An antibody Fv against a Campylobacter formyltransferase domain-containing protein

Our site centred on a cysteine at the end of a helix, whose backbone formed a hydrogen bond with the backbone of an antibody loop. That cysteine belonged to our target, a formyltransferase domain-containing protein from Campylobacter. Every structure and outcome here was computed, and none was measured in an assay.

The target sequence: MNEVKEIFVSIGRDDINESMGSLLSCGVIDSMDIMALVSAIENRYKKSLDAQFITRDSFESFEAIKDMIDRAFGS

The starting Fv: VH: QVQLVQSGAEVKKPGASVKVSCKASGYAFTKHLMHWVRQAPGQGLEWMGRIIPETGNTKYAPRLQDRVTMTRDTSTSTVYMELSSLRSEDTAVYYCARQYLGGFDYWGQGTTVTVSS VL: DVVMTQSPLSLPVTLGQPASISCKSSQSLVDILGTIALNWFQQRPGQSPRRLIYWGSERVSGVPDRFSGSGSGTDFTLKISRVEAEDVGVYYCMQSVQAPYTFGQGTRLEIK

Predicted complex (target, then binder):
């Protein structure tokens, strides 16, 4: 989860922590944050994130983001 | 039952400050963002800002950011909105509103703040 | 800021007839997830606002099915298929694609 925290910090969201859930549904992150997260993920891994992985469920928690990265880029 | 119960009406003079409370019950208080929206008499709705109750992090409407402060007390499940340097145009009903699925699913009953000389 | 423009601002309707309210945004409300960040609220006289529609077209549980939302991109519509006396009030659209969240000016629905 350290890498997901680093990604949030890189987009200026050091206020988000791994204990939080329902990030999108409850408004902790918004559409602008998701655009920034996708860009930051792509820049960090130097790979394009396929649209099939860019879903609401993928952004609801640190675990969901980590799982999306692993499925998209392999772990 | 989700409920948002706000503090009572306030009458203030120009230049004063007002602090409105909003007590939440019936859900996990720190899970959802809380927003403040105001409505001047006979006017539309104006978003003022929001707070993340888990962390206290805030974002304010640019027009108000120099005068508005939002805080919370997790032990009482209460959010607060304070507006300083009050003007007559700040006369409005002030609402707290809980965020869910891209909008506001529960609203407080409203707090009337009247600013008059 | 995203500007939300409603029309008409005043809507007198005969009881039992349909009503239609337009809301236009100054930029697309569709986010990277394909979600339409558009809400409709009803405010009855003397009451707090009540959410009717989220995501452009999803009706909130308990909202009568005579209310429907449609549209995409920048053009949105709220329809009431048969206006009832309890529908009197002001209707607002709101965008939540980005802060500051912004509302339309409101449409006052009255029975004529």
């Amino acid at each position: 989860m350290n890498e997901v925290k680093e990604i949030f910090v890189s987009i200026g969201r050091d206020d988000i922590n791994e204990s939080m859930g329902s990030l999108l549904s409850c408004g902790v992150i918004d559409s602008m944050d998701i655009m920034a997260l996708v860009s930051a993920i792509e820049n960090r891994y130097k790979k394009s994130l396929d649209a099939q992985f860019i879903t609401r469920d993928s952004f609801e928690s640190f675990e969901a983001i980590k799982d999306m990265i692993d499925r998209a880029f392999g772990s | 039952q989700v409920q948002l119960v706000q503090s009572g009406a306030e009458v203030k003079k120009p230049g004063a400050s007002v602090k409105v409370s909003c007590k939440a019950s019936g859900y996990a208080f720190t899970k959802h963002l809380m927003h403040w929206v105001r409505q001047a008499p006979g006017q539309g709705l104006e978003w003022m800002g929001r707070i993340i109750p888990e962390t206290g992090n805030t974002k304010y409407a640019p027009r108000l950011q120099d005068r508005v402060t939002m805080t919370r007390d997790t032990s009482t499940s209460t959010v607060y909105m304070e507006l300083s340097s009050l003007r007559s145009e700040d006369t409005a009903v002030y609402y707290c509103a809980r965020q869910y699925l891209g909008g506001f699913d529960y609203w407080g009953q409203g707090t009337t703040v009247t600013v008059s000389s | 800021d995203v500007v939300m423009t409603q029309s008409p601002l005043s809507l007198p309707v005969t009881l039992g007839q349909p009503a239609s309210i337009s809301c236009k945004s100054s930029q697309s409300l569709v986010d990277i997830l394909g979600t339409i960040a558009l809400n409709w609220f009803q405010q009855r006289p003397g009451q707090s606002p009540r959410r009717l529609i989220y995501w452009g077209s999803e009706r909130v549980s308990g909202v009568p099915d005579r209310f429907s939302g449609s549209g995409s991109g920048t053009d949105f519509t709220l329809k009431i298929s048969r206006v009832e006396a309890e529908d009197v009030g002001v209707y607002y659209c709101m965008q939540s694609v980005q802060a500051p969240y912004t509302f339309g000016q409101g449409t006052r629905l009255e029975i004529k």

Numbering runs sequentially along each chain and follows no antibody convention. At the start, the heavy chain covered target Ser25, Cys26, Gly27 and Val28, and reached toward target Arg13, Asp15 and Met20. The light chain met target Ser31, Arg56 and a hydrophobic patch around Ile34 and Ile54. Each mutant was made from, and compared with, the best design so far, which we will call the working design.

Mutant 1. Carrying heavy-chain Arg50Tyr, the modelled complex appeared less stable than the starting one. This CDR-H2 arginine had sat near target Arg13, so removing a like charge might have seemed helpful. But the tyrosine found no lasting contact, the pose shifted, and heavy-chain Lys31 lost target Cys26. The start remained the working design.

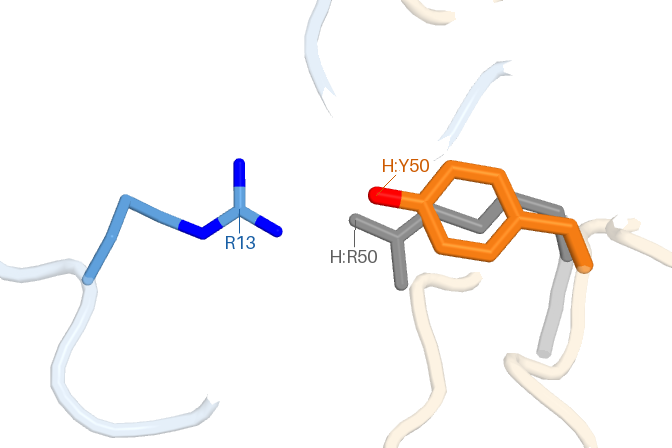
Heavy-chain Arg50Tyr near target Arg13, with the old side chain in gray, the new one in orange and the target residue in blue. These views use one predicted model apiece and draw its polar contacts as dashes; the description keeps to bonds found in a majority of the models.

Mutant 2. Next came light-chain Thr35Gln, and predicted affinity worsened sharply. The threonine, in CDR-L1, had only grazed target Arg56. With glutamine, the complex could not be modelled reliably. A longer side chain may not have fitted there, but we had no trustworthy contacts to confirm that. The change was dropped.

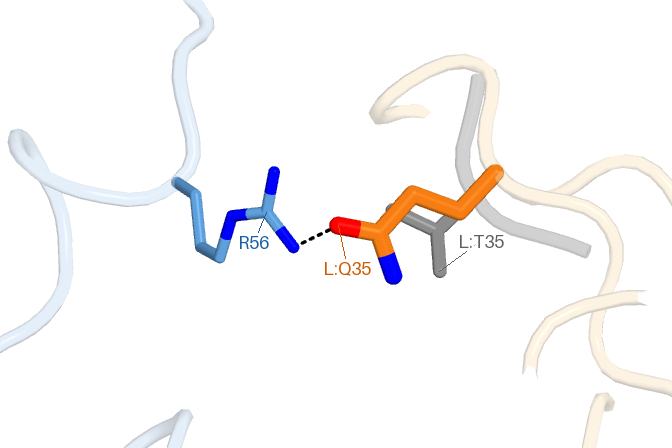
Light-chain Thr35Gln with target Arg56.

Mutant 3. With heavy-chain Gln99Tyr in place, the target was predicted to be engaged better than by the working design. Glutamine at this CDR-H3 position had rested against target Gly27 alone. Tyrosine lay across target Ser25, Cys26 and Gly27, and neighbouring heavy-chain Tyr100 also gained contact with that cysteine. A broad, flat ring probably covered the end of the helix more fully. This became the working design.

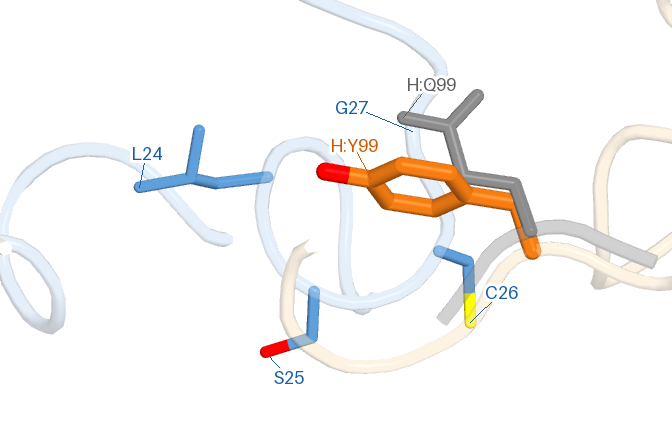
Heavy-chain Gln99Tyr with target Leu24, Ser25, Cys26 and Gly27.

Mutant 4. Carrying heavy-chain Asn57Ser + Tyr100Asp, the computed complex appeared far less stable, and the pair was discarded. In CDR-H2, serine stayed against target Asp15 and added a hydrogen bond to it. In CDR-H3, aspartate merely brushed target Ser25, where tyrosine had covered both Ser25 and Cys26, and heavy-chain Leu101 lost its packing against that serine. Trading a ring for a small charged group was the likelier cause, though neither change was tested alone.

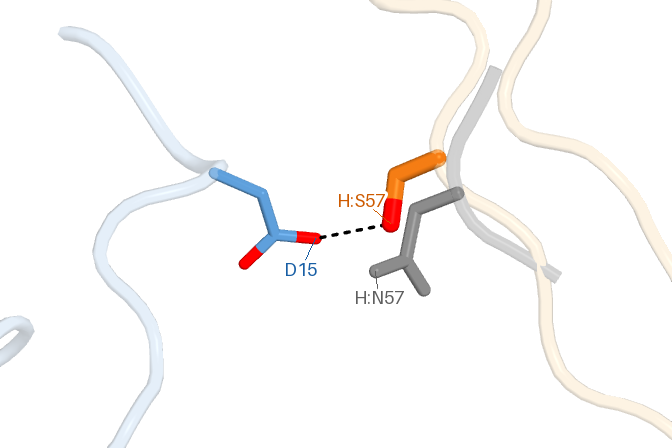
Heavy-chain Asn57Ser with target Asp15.

Mutant 5. The change was heavy-chain Thr55Arg, and expected affinity held about steady. Threonine in CDR-H2 had skimmed target Asp15 and Met20. Arginine, a natural partner for an acidic loop, lay against target Asp15 and hydrogen-bonded to the backbone of Asp14. Heavy-chain Asn57 gained a hydrogen bond to target Asp15, and heavy-chain Arg50 was no longer close to target Arg13. These attractive contacts did not explain the flat result, and threonine stayed.

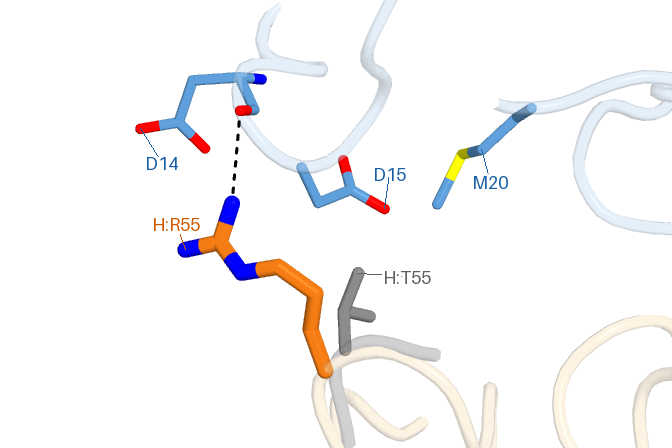
Heavy-chain Thr55Arg with target Asp14, Asp15 and Met20.

Mutant 6. With heavy-chain Tyr99Leu + light-chain Asp31Gln in place, predicted engagement was worse than for the working design. Leucine kept target Cys26 and Gly27 but no longer reached Ser25. Glutamine in CDR-L1 touched target Ser31 as aspartate had, while light-chain Leu33 lost target Phe59. Reduced coverage of the helix end was a plausible reason, but either change could have contributed. Neither was kept.

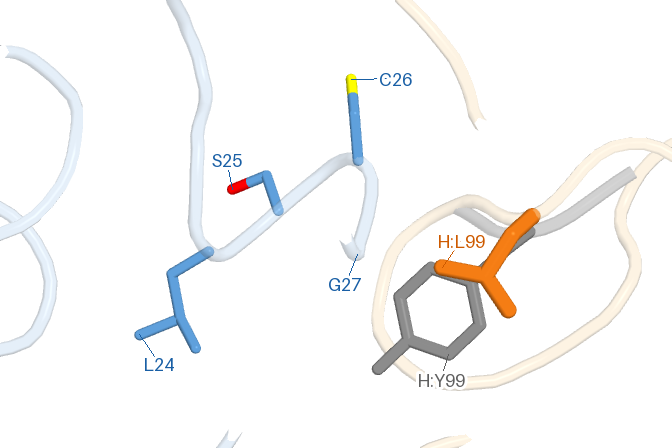
Heavy-chain Tyr99Leu with target Leu24, Ser25, Cys26 and Gly27.

Mutant 7. Carrying heavy-chain Leu33His, the modelled complex appeared much less stable. This CDR-H1 residue made the backbone hydrogen bond to target Cys26 and sat against Gly27 and Val28. Histidine preserved all that and added hydrogen bonds to the backbone of target Gly27 and Val28, while heavy-chain Thr55 settled against target Asp15. So the contacts did not account for the loss. Perhaps burying a polar ring cost more than its bonds repaid. Leucine stayed.

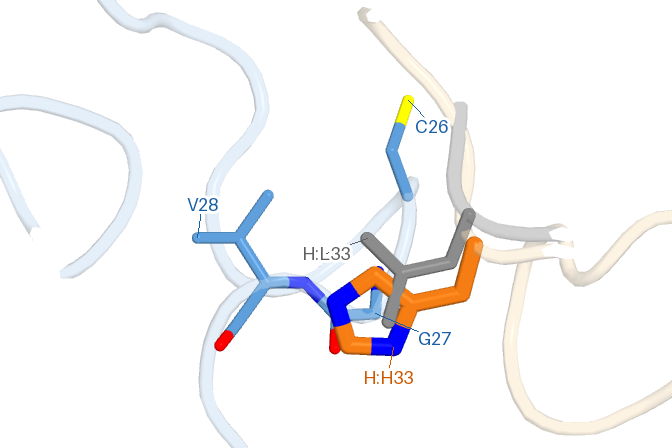
Heavy-chain Leu33His with target Cys26, Gly27 and Val28.

Mutant 8. Next came light-chain Leu33Thr + Val97Ile, and predicted affinity improved. Threonine in CDR-L1 gave up target Phe59 but kept Ile34, Ile54, Thr55 and Arg56. Around it, light-chain Ile32 gained packing against target Val38 and Ile54, and light-chain Thr35 against target Arg56. In CDR-L3, isoleucine grazed target Ser31, as valine had, and also Met32. The smaller threonine may have let its loop settle closer, although the credit could not be divided. Both changes entered the working design.

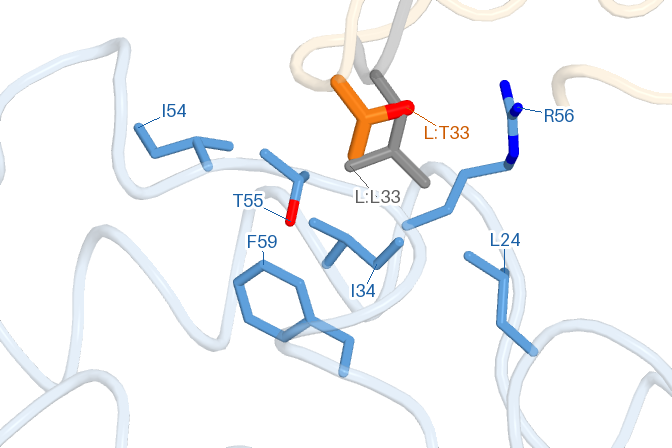
Light-chain Leu33Thr with target Ile34, Ile54, Thr55, Arg56 and Phe59.

Mutant 9. With heavy-chain His32Tyr in place, the target was predicted to be engaged about as well as before. Either ring at this CDR-H1 position leaned on target Cys26, which suggested that both could do the same job. Elsewhere, light-chain Ile32 lost target Val38 without evident net cost. The working design kept histidine.

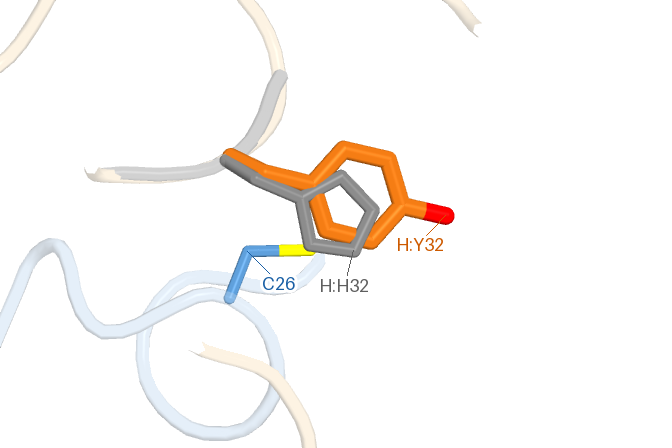
Heavy-chain His32Tyr with target Cys26.

Mutant 10. Carrying heavy-chain Tyr99Leu + Leu101Glu, the computed complex appeared less stable than that of the working design. Leucine at position 99 retained only target Gly27. Glutamate at 101 held the backbone hydrogen bond to target Ser25 but lost the packing there. Both changes thinned the contact made by CDR-H3, so either might have been responsible, and both were dropped.

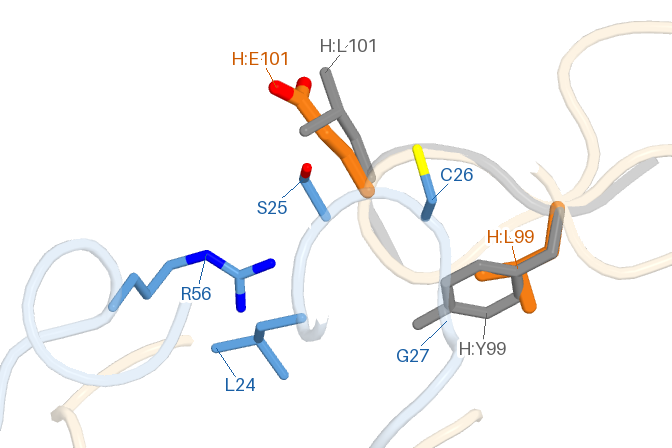
Heavy-chain Tyr99Leu + Leu101Glu with target Leu24, Ser25, Cys26, Gly27 and Arg56.

Mutant 11. The changes were heavy-chain Lys31His + light-chain Thr33Leu, and expected affinity worsened. Histidine in CDR-H1 scarcely reached target Cys26, against which lysine had rested. The restored leucine regained target Phe59, but light-chain Thr35 lost its packing against target Arg56. That fitted the idea that threonine at 33 seated the loop better, though the heavy-chain change clouded the comparison. The working design stood.

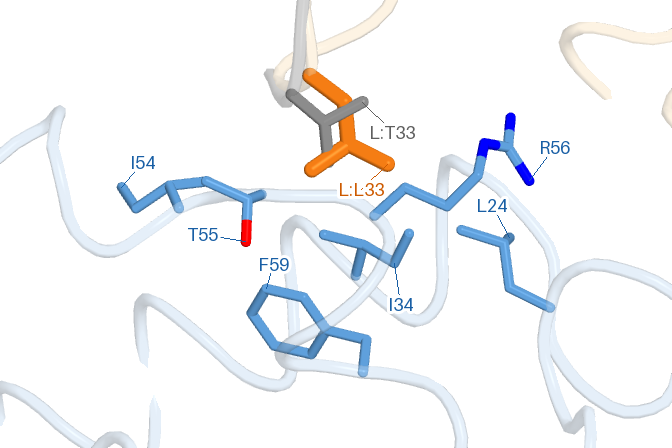
Light-chain Thr33Leu with target Ile34, Ile54, Thr55, Arg56 and Phe59.

Mutant 12. With heavy-chain Leu101Lys in place, modelled engagement roughly matched the working design. Like glutamate earlier, lysine kept the backbone hydrogen bond to target Ser25 and lost the packing. This position therefore seemed to work mainly through its backbone. That cast suspicion on Tyr99Leu in mutant 10, although a negative charge at 101 could have carried its own cost. Leucine was retained.

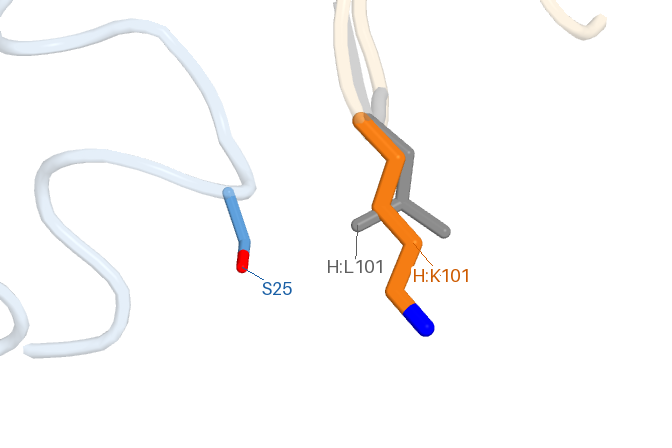
Heavy-chain Leu101Lys with target Ser25.

Mutant 13. Carrying light-chain Ile97Leu, the predicted complex appeared about as stable as before. Both isomers made only glancing contact with target Ser31 and Met32, so the position of the branch probably mattered little. Isoleucine stayed.

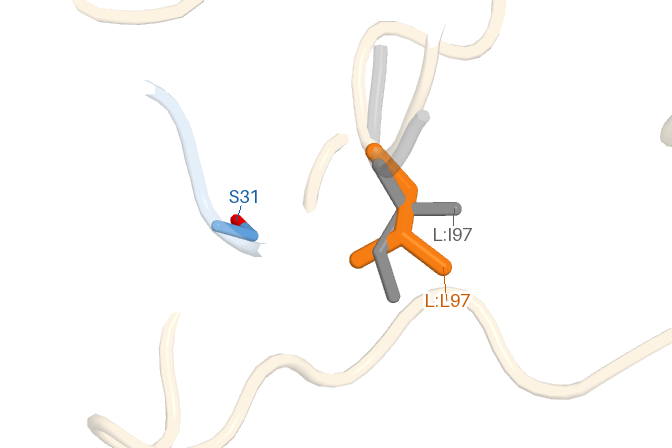
Light-chain Ile97Leu with target Ser31.

Mutant 14. Next came heavy-chain Leu101His + light-chain Trp55Glu, and computed affinity worsened. Histidine preserved both the backbone bond and the packing at target Ser25. In CDR-L2, tryptophan had lain against target Arg56, and glutamate formed a salt bridge with it instead. Light-chain Asp31 also lost its packing against target Ser31. Salt bridges compete with water, so an aromatic face may have suited this arginine better, but the changes were not separated. Neither went forward.

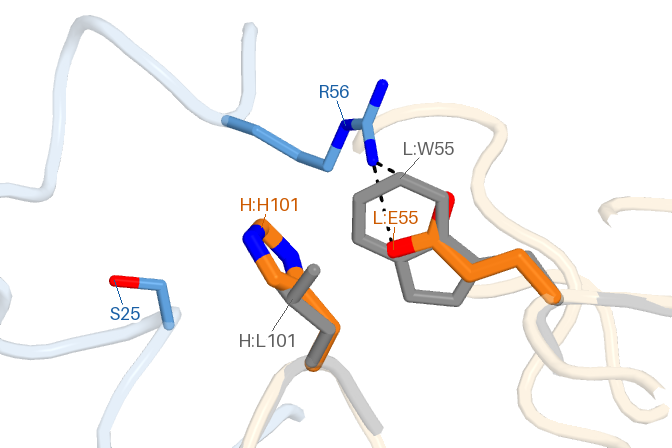
Heavy-chain Leu101His + light-chain Trp55Glu with target Ser25 and Arg56.

Mutant 15. With heavy-chain Glu54Asn + light-chain Ile32Gly in place, the target was predicted to be engaged less well. Glutamate in CDR-H2 had rested on target Met20, whereas asparagine only brushed Asn17 and Met20. Isoleucine had fitted against target Ile34, Val38 and Ile54, whereas glycine hardly reached that patch. Packing against target Ser31 also passed from light-chain Asp31 to light-chain Ile97. Lost nonpolar contact at either changed site could have explained the result, and the pair was dropped.

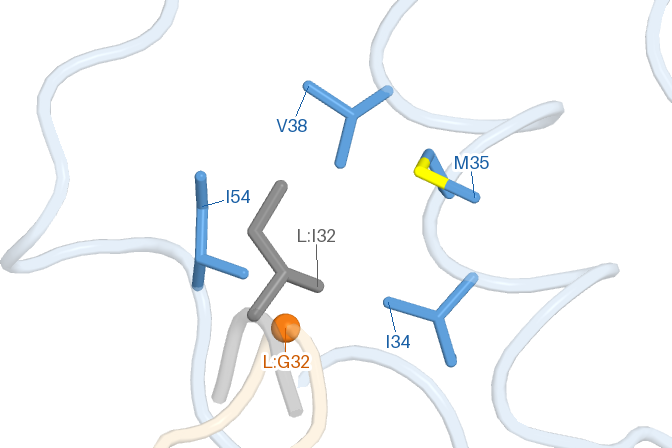
Light-chain Ile32Gly with target Ile34, Met35, Val38 and Ile54.

Mutant 16. Carrying light-chain Ala37Leu, the modelled complex appeared more stable than that of the working design. Alanine in CDR-L1 had made no lasting contact with the target, and leucine only just reached target Ser31. So faint a contact explained little, though the larger side chain may have filled space or supported its loop. The change was kept.

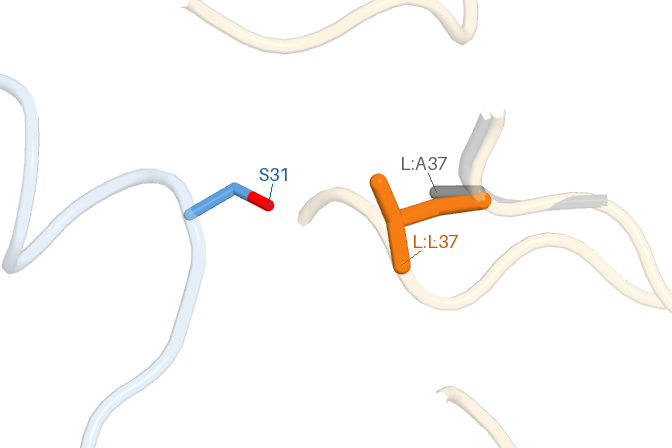
Light-chain Ala37Leu with target Ser31.

Mutant 16 was the best design overall. It carried heavy-chain Gln99Tyr with light-chain Leu33Thr + Ala37Leu + Val97Ile. Its predicted binding was far better than the start's, and its interface was modelled with confidence.

The final Fv: VH: QVQLVQSGAEVKKPGASVKVSCKASGYAFTKHLMHWVRQAPGQGLEWMGRIIPETGNTKYAPRLQDRVTMTRDTSTSTVYMELSSLRSEDTAVYYCARYYLGGFDYWGQGTTVTVSS VL: DVVMTQSPLSLPVTLGQPASISCKSSQSLVDITGTILLNWFQQRPGQSPRRLIYWGSERVSGVPDRFSGSGSGTDFTLKISRVEAEDVGVYYCMQSIQAPYTFGQGTRLEIK

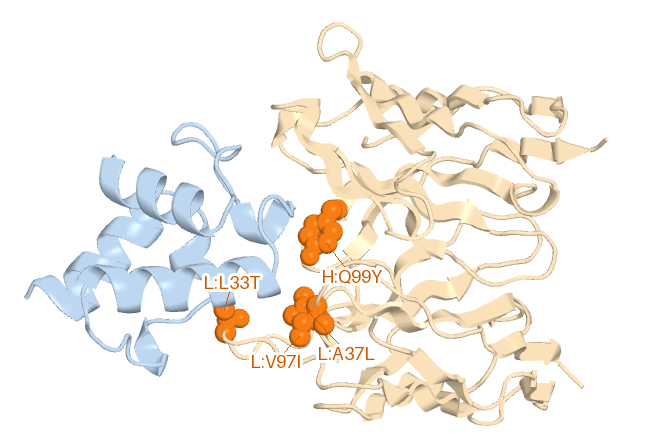
The whole final complex, with the target in pale blue, the binder in pale orange and the side chains that differ from the start as orange spheres.

So what did this target want from a binder? Around target Ser25 to Val28, the predictions favored backbone hydrogen bonds from heavy-chain positions 33 and 101, surrounded by nonpolar and aromatic side chains. On the heavy chain, that meant leucine at 33, tyrosine at 99 and probably tyrosine at 100. There was more freedom at heavy-chain 32, which accepted either ring tried, and at 101, which tolerated lysine.

On the light chain, the predictions favored leucine over alanine at 37. On the weaker evidence of paired changes, they also favored a hydrophobic Ile32 and a compact Thr33 against the target's hydrophobic patch, and an aromatic Trp55 against target Arg56.

The predictions argued most clearly against histidine at heavy-chain 33 and glutamine at light-chain 35, and also against tyrosine at heavy-chain 50. They likewise disfavored every pair that replaced an interface aromatic with leucine or an acid. Extra hydrogen bonds, a new salt bridge or the removal of a like charge were no guarantee of better predicted binding.